Designing a nanobody against a YgiT-type zinc finger

The target is a YgiT-type zinc finger from Thermodesulfatator indicus, possibly one domain of the protein: MKLTCPLCGGQMSERKIDYEFRKKDKYIVVKNVPAFVCVECGEQYFEPEVVEKILNSDIEKEGRRVTCLEEVEVNYAAL

The starting binder is a nanobody of 117 residues: QVQLVESGGGLVQSGDSLRLSCTASGRLLFFFEVGWYRQAPGKRRELVADITLLGKTNYADSVKGRFTISRDNTKDTVYLQMNSLKPEDTAVYYCNAENVLSGRDYWGKGTQVTVSS

Predicted complex (target, then binder):
């Protein structure tokens, strides 16, 4: 039987996705992370070894600095 | 929506043991870090024990050596074995399942544990 989404019961698709998070004063993108993604609700799930690799790796040692996307900040009152 | 079901609570005497179970309603807990929390009347909910996706455990100091958390992914169940129970362990015990990378979590409704002297 195929894996089903714990949140909604939908079918899951195996995909590679980018996982983004902030750490200290850096914006980090982990590219090509294997994931199960629900086709109905979009929730993403990761196998234990994948989670461990992301959480326990020394990303500063293994990664490289790249040109970031532009960040734009606008106060809601100015809209 | 994920529905977590706790079971195994009850009224026991000091020194007794209980085993709590947490199951998902037909869903795999394989993707989740699972924790047991407890809340006594008038107190904040506190972490008792948790277990990672790969089985690494962590315990509150007040329960170390007396409680053991374990997971059985073939049964989609996480257990809390509570030995040498004390009256101060009296609380409602809650199961929490967290999808660690997304940060989304789910709570059960709780099971009452009462330890009399």
């Amino acid at each position: 039987m195929k894996l089903t989404c714990p949140l909604c019961g939908g079918q899951m698709s195996e995909r590679k996705i980018d996982y983004e998070f902030r750490k200290k004063d850096k914006y980090i993108v982990v590219k090509n992370v294997p994931a199960f993604v629900c086709v109905e609700c979009g929730e993403q799930y990761f196998e234990p070894e994948v989670v461990e690799k992301i959480l326990n790796s020394d990303i500063e040692k293994e990664g490289r600095r790249v040109t970031c996307l532009e960040e734009v900040e606008v106060n809601y009152a100015a809209l | 929506q994920v529905q977590l079901v706790e079971s195994g609570g009850g009224l026991v005497q000091s020194g007794d043991s209980l085993r709590l179970s947490c199951t998902a309603s037909g869903r795999l807990l394989f993707f989740f870090e699972v924790g047991w929390y407890r809340q006594a009347p008038g107190k904040r909910r506190e972490l008792v024990a948790d277990i990672t996706l790969l089985g690494k455990t962590n315990y509150a100091d007040s329960v170390k050596g007396r409680f053991t958390i374990s997971r059985d992914n073939t049964k989609d169940t996480v257990y809390l074995q509570m030995n040498s129970l004390k009256p101060e362990d009296t609380a409602v015990y809650y199961c929490n399942a967290e999808n660690v990378l997304s940060g989304r979590d789910y709570w059960g409704k709780g099971t009452q544990v009462t330890v009399s002297s």

The site spans a target loop containing P6 and L7, strands carrying Y19, F36 and E43 to Y45, a loop with F46 and E47, and a helical face from P48 to L55. The binder's CDR1 lies against P6, F36 and Y45 to P48, its CDR2 meets the helix, and its CDR3 touches L7, Y19, E43 to F46 and the helix.

Residues are numbered sequentially along each chain, not by an antibody scheme. All structures and binding outcomes here come from computation, and none has been measured. Each step is compared with the working design, the best sequence so far.

We begin with L53R in CDR2, which is predicted to diminish binding. The leucine rests against target P48, while the arginine variant yields no reliable pose. A proline ring offers a charged group no partner, which may be the difficulty. The leucine stays.

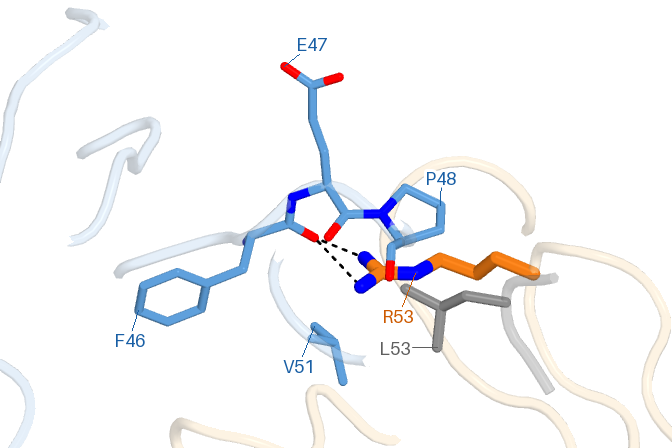
L53R is shown with target F46, E47, P48 and V51, with the old side chain gray, the new one orange and target residues blue. Dashes in these pictures mark polar contacts in a single prediction; the text goes by what most predictions agree on, which may be fewer bonds.

With L53F at the same position, predicted affinity is lower. Again the complex cannot be modelled with confidence. Phenylalanine is nonpolar, so charge cannot explain both results. Both replacements are larger than leucine, suggesting limited room beside P48, and neither is kept.

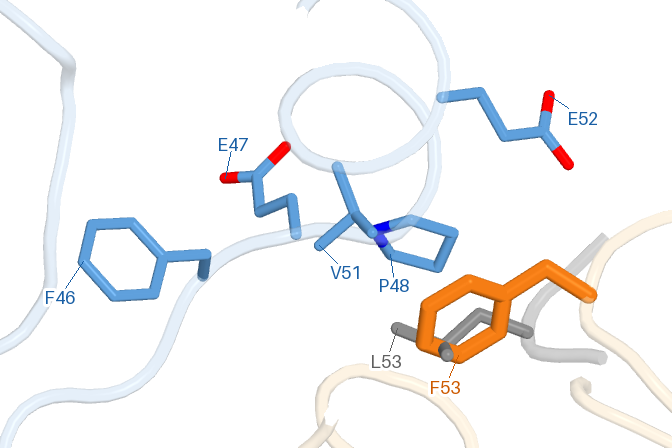
L53F is shown with target F46, E47, P48, V51 and E52.

V100P, in CDR3, leaves predicted binding about the same. Proline touches target V51 just as valine does, so either small nonpolar side chain seems to serve. The working design is unchanged.

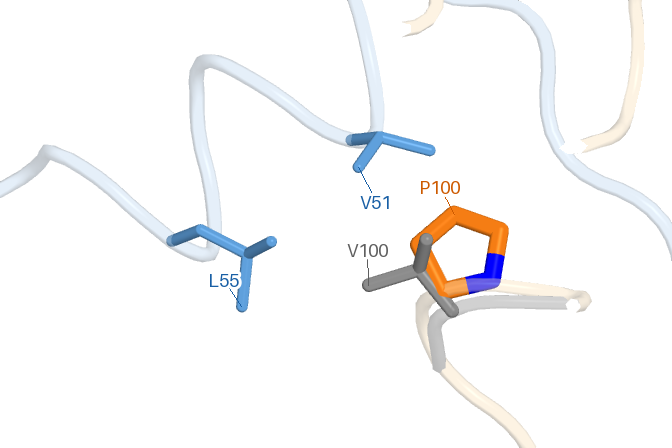
V100P is shown with target V51 and L55.

F30R, in CDR1, is predicted to boost binding. Phenylalanine lies against target E47 and P48. Arginine still lies along E47 and adds a salt bridge to it, a likely source of the gain. Elsewhere, binder R104 reaches target L7, while binder Q1 loses its backbone hydrogen bond to L7 and binder F31 leaves target M12. R30 enters the working design.

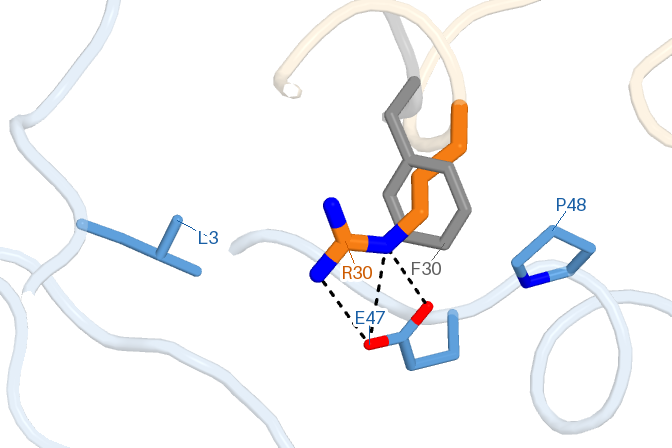
F30R is shown with target L3, E47 and P48.

The next step combines F31Y in CDR1 with L101Y in CDR3, and the modelled interaction gets much weaker. Binder F31 sits among target L3, F36, Y45, F46 and E47. Binder L101 touches target Y19, F46, V51, I54 and L55, with a backbone hydrogen bond to Y19. Each substitution brings a hydroxyl into largely nonpolar surroundings, but with no dependable pose we cannot assign the loss to either. Both are dropped.

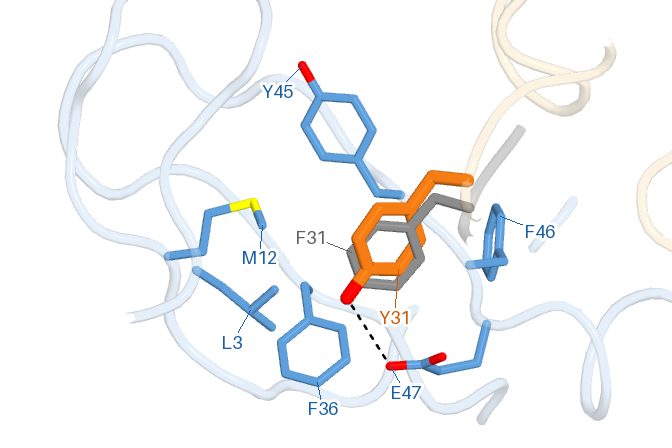
F31Y is shown with target L3, M12, F36, Y45, F46 and E47.

G26D and R30N, both in CDR1, together come out behind in the prediction. The glycine only grazes target L3, the arginine pairs with target E47, and the variant has no trustworthy pose. Asparagine cannot form the salt bridge, and aspartate adds charge where there was no side chain. Either could matter, and neither is kept.

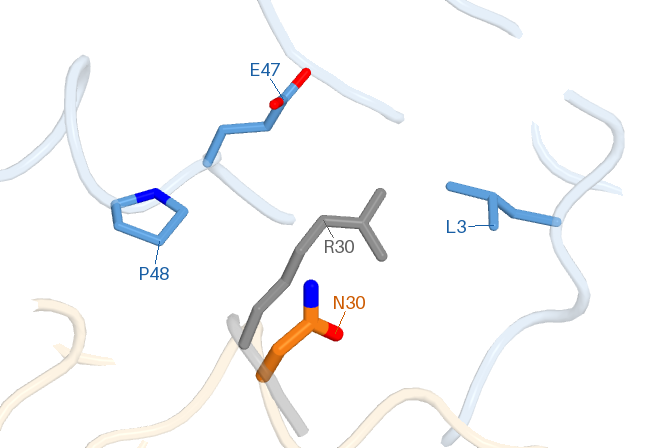
R30N is shown with target L3, E47 and P48.

With V100P and L101Y together, the nanobody is predicted to bind more tightly. V100 only brushes target L55 by now, and the proline makes no lasting contact. Y101 keeps target Y19 and F46 and adds Q44, giving up the helix contacts and the backbone hydrogen bond to Y19. Binder L28, R30 and N99 gain contacts with target L3, P48 and Y45 respectively.

Proline alone made little difference earlier, which points to the tyrosine, perhaps because its ring suits its aromatic neighbours. The two may also cooperate, with proline shaping the loop. Both join the working design.

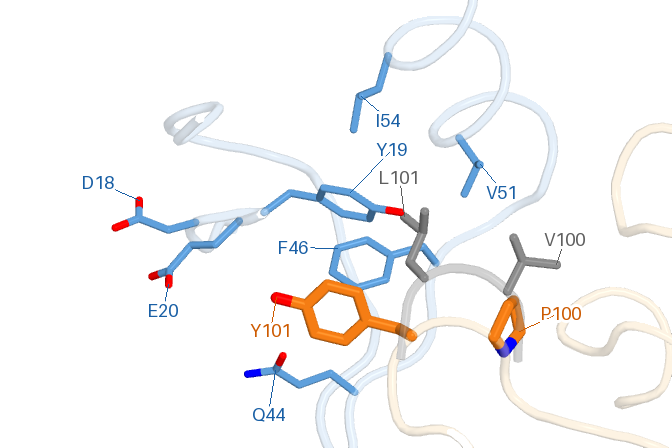
L101Y and V100P are shown with target D18, Y19, E20, Q44, F46, V51 and I54.

Y101L with S102G, both in CDR3, makes the modelled interaction weaker. Leucine returns to the target helix and leaves Q44, while P100 meets target V51. Glycine lacks the serine's hydrogen bond to target E43. Binder N99 also loses its hydrogen bond to E43 and its contact with Y45, and binder R104 trades a salt bridge to E43 for a backbone hydrogen bond. The thinning of this polar network may explain the loss, though the substitutions cannot be separated here. Both are discarded.

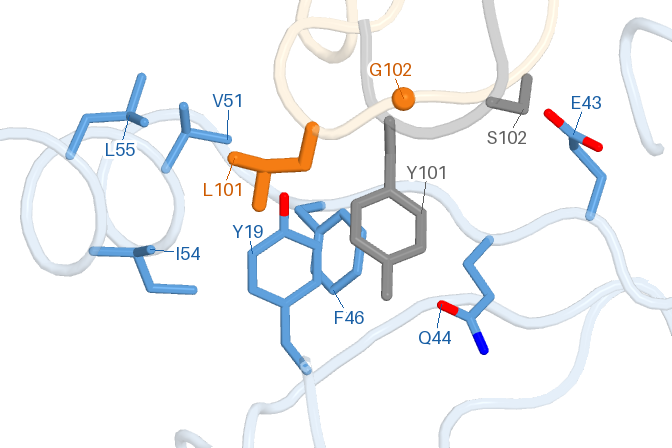
Y101L and S102G are shown with target Y19, E43, Q44, F46, V51, I54 and L55.

For Y106D, at the end of CDR3, predicted affinity is essentially unchanged. Tyrosine rests on target L7 and aspartate scarcely reaches it, so this contact appears to contribute little. Y106 remains.

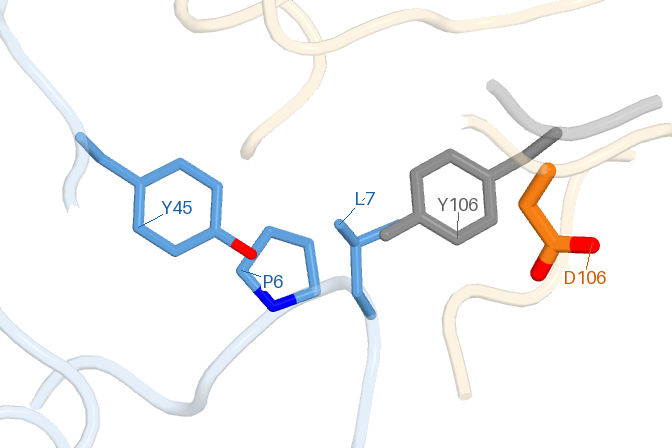
Y106D is shown with target P6, L7 and Y45.

Y101L alone is predicted to diminish binding sharply. Tyrosine lies against target Y19, Q44 and F46, whereas the leucine variant has no convincing pose. This isolates the tyrosine as important when P100 is present, and it stays. The contacts do not explain why the loss is milder when S102G accompanies it.

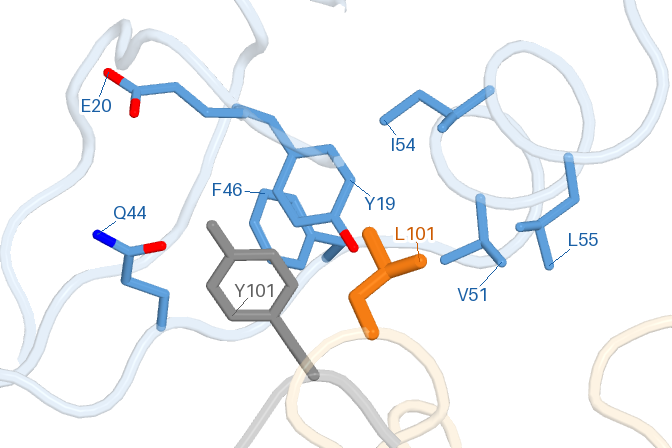
Y101L is shown with target Y19, E20, Q44, F46, V51, I54 and L55.

L28I, in CDR1, comes out ahead in the prediction. Leucine touches target L3 and P6, and isoleucine only P6. Binder V2 loses a backbone hydrogen bond to P6, while binder Y101 gains a hydrogen bond to the backbone of target E20. The local contacts do not explain the gain, although the differently branched side chain may let the binder settle a little differently. I28 is carried forward.

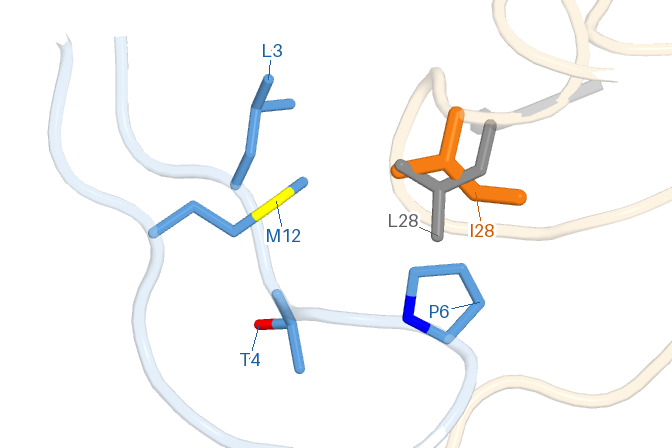
L28I is shown with target L3, T4, P6 and M12.

With R30Y, predicted affinity is far lower. Tyrosine keeps the arginine's contacts with target E47 and P48, but replaces the salt bridge with a hydrogen bond. Binder F31 regains target M12, while binder N99 and Y106 lose target Y45 and P6. A neutral hydrogen bond seems a poor replacement for the charge pair, and R30 stays.

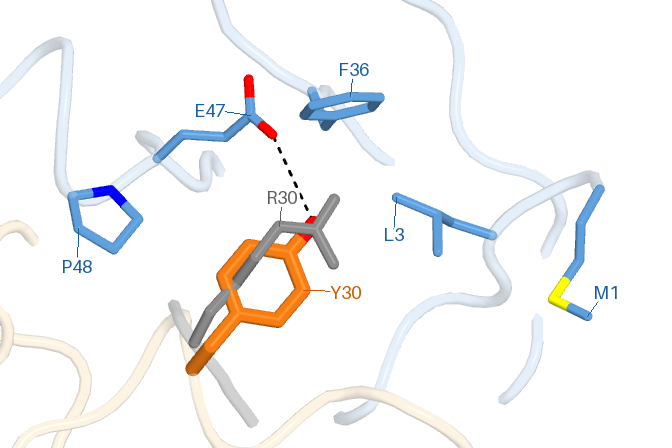
R30Y is shown with target M1, L3, F36, E47 and P48.

The variant with L54G, in CDR2, is predicted to bind much more weakly. Leucine covers target P48 and E52, while glycine makes only a glancing contact with E52. The N99 and Y106 contacts with Y45 and P6 go too, as does the Y101 hydrogen bond to E20, although V2 recovers its bond to P6. The leucine probably both covers the helix and steadies the whole pose, and it is retained.

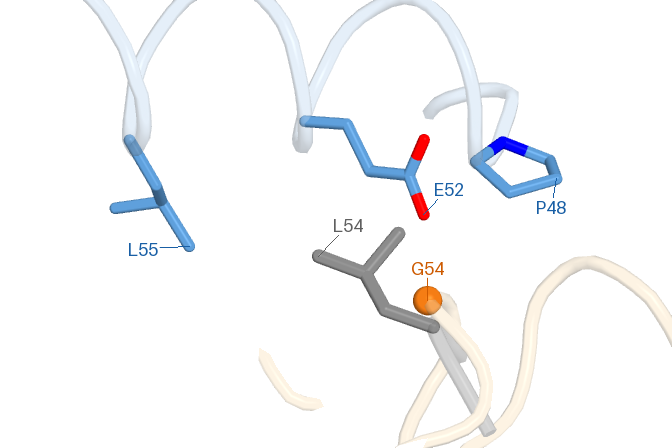
L54G is shown with target P48, E52 and L55.

R30M comes out behind in the prediction. Methionine is long and flexible like arginine but uncharged, and it keeps target P48 while losing E47. Binder V2 regains its bond to P6, and N99 leaves Y45. Charge again looks like the arginine's advantage, so R30 stays. Why tyrosine fares worse than methionine is not clear from the contacts.

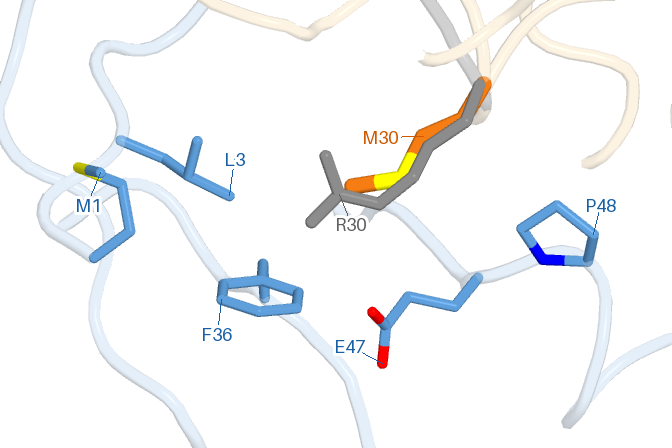
R30M is shown with target M1, L3, F36, E47 and P48.

F31M makes the modelled interaction far weaker. Methionine keeps target F36, Y45, F46 and E47 but loses L3, and the neighbouring R30 no longer lies against E47 and P48. A new backbone hydrogen bond from binder G26 to target T4 and a contact from binder I28 to Y45 do not compensate. A flat, rigid ring probably fills this aromatic patch better than a flexible chain. F31 is kept.

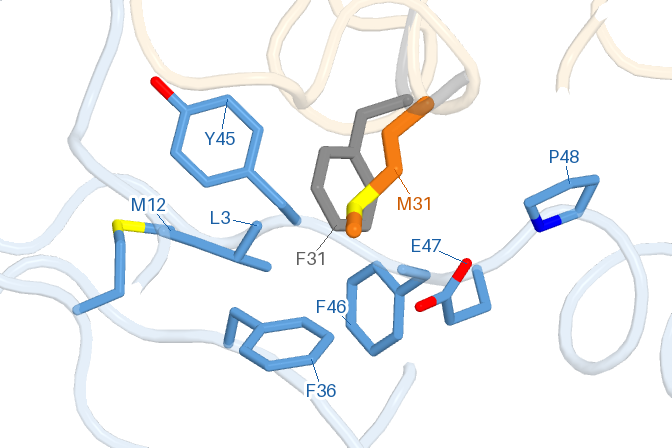
F31M is shown with target L3, M12, F36, Y45, F46, E47 and P48.

F31Y with F32L is predicted to diminish binding greatly. Binder F31 occupies the aromatic patch and F32 spans target P6 and Y45, but the variant gives no credible pose. Both pairs containing F31Y have fared poorly, suggesting that its hydroxyl is hard to accommodate. It is never tested alone, however, and losing the F32 ring may also matter. Both phenylalanines remain.

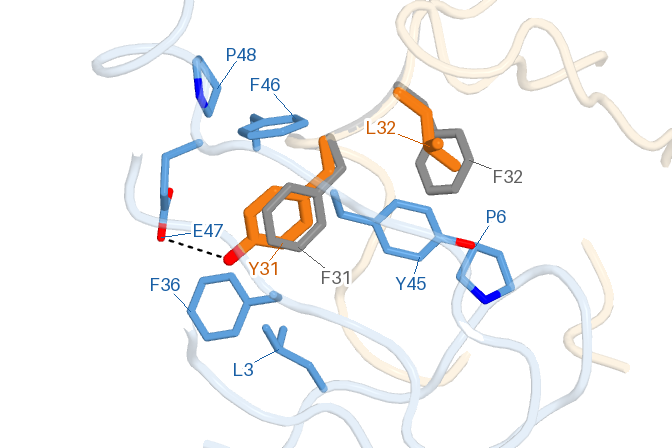
F31Y and F32L are shown with target L3, P6, F36, Y45, F46, E47 and P48.

Y101L, now with I28 present, comes out far behind in the prediction. Leucine touches target Y19, F46, V51 and L55 and makes a backbone hydrogen bond to Y19, but lacks the tyrosine's Q44 contact and hydrogen bond to E20. Binder P100 gains V51 and V2 regains its bond to P6, while R30 loses P48 and N99 loses its E43 hydrogen bond and Y45 contact. With this loop, lying along the strands seems preferable to reaching the helix, and Y101 stays.

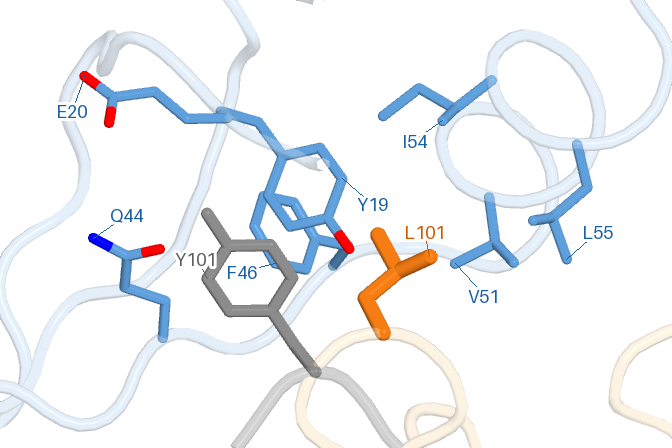
Y101L is shown with target Y19, E20, Q44, F46, V51, I54 and L55.

The best design overall carries L28I, F30R, V100P and L101Y. It is predicted to bind far more tightly than the starting nanobody, with moderate confidence in the modelled interface.

Its sequence is: QVQLVESGGGLVQSGDSLRLSCTASGRILRFFEVGWYRQAPGKRRELVADITLLGKTNYADSVKGRFTISRDNTKDTVYLQMNSLKPEDTAVYYCNAENPYSGRDYWGKGTQVTVSS

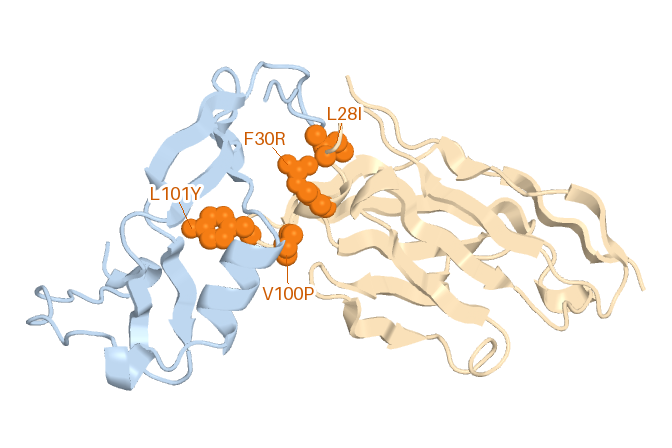
The final complex is shown with the target pale blue, the binder pale orange and the side chains that differ from the start as orange spheres.

For this target, the predictions favor a nonpolar core supported by polar contacts to glutamates. They favor phenylalanine at binder position 31 against target F36, Y45 and F46, and arginine at 30 to pair with target E47. At 101 they favor tyrosine, tested alongside P100, lying against target Y19, Q44 and F46 and bonding to the E20 backbone. Leucines at 53 and 54 suit the helix at P48, and isoleucine is preferred to leucine at 28, beside P6. Binder F32 against P6 and Y45, and N99, S102 and R104 around target E43, also belong to the modelled interface, though none is tested alone. Position 106 tolerates aspartate.

The predictions argue against an uncharged residue at 30, a bulkier one at 53, glycine at 54, and leucine at 101 once P100 is in place. At 31 they disfavor methionine and, less certainly, tyrosine.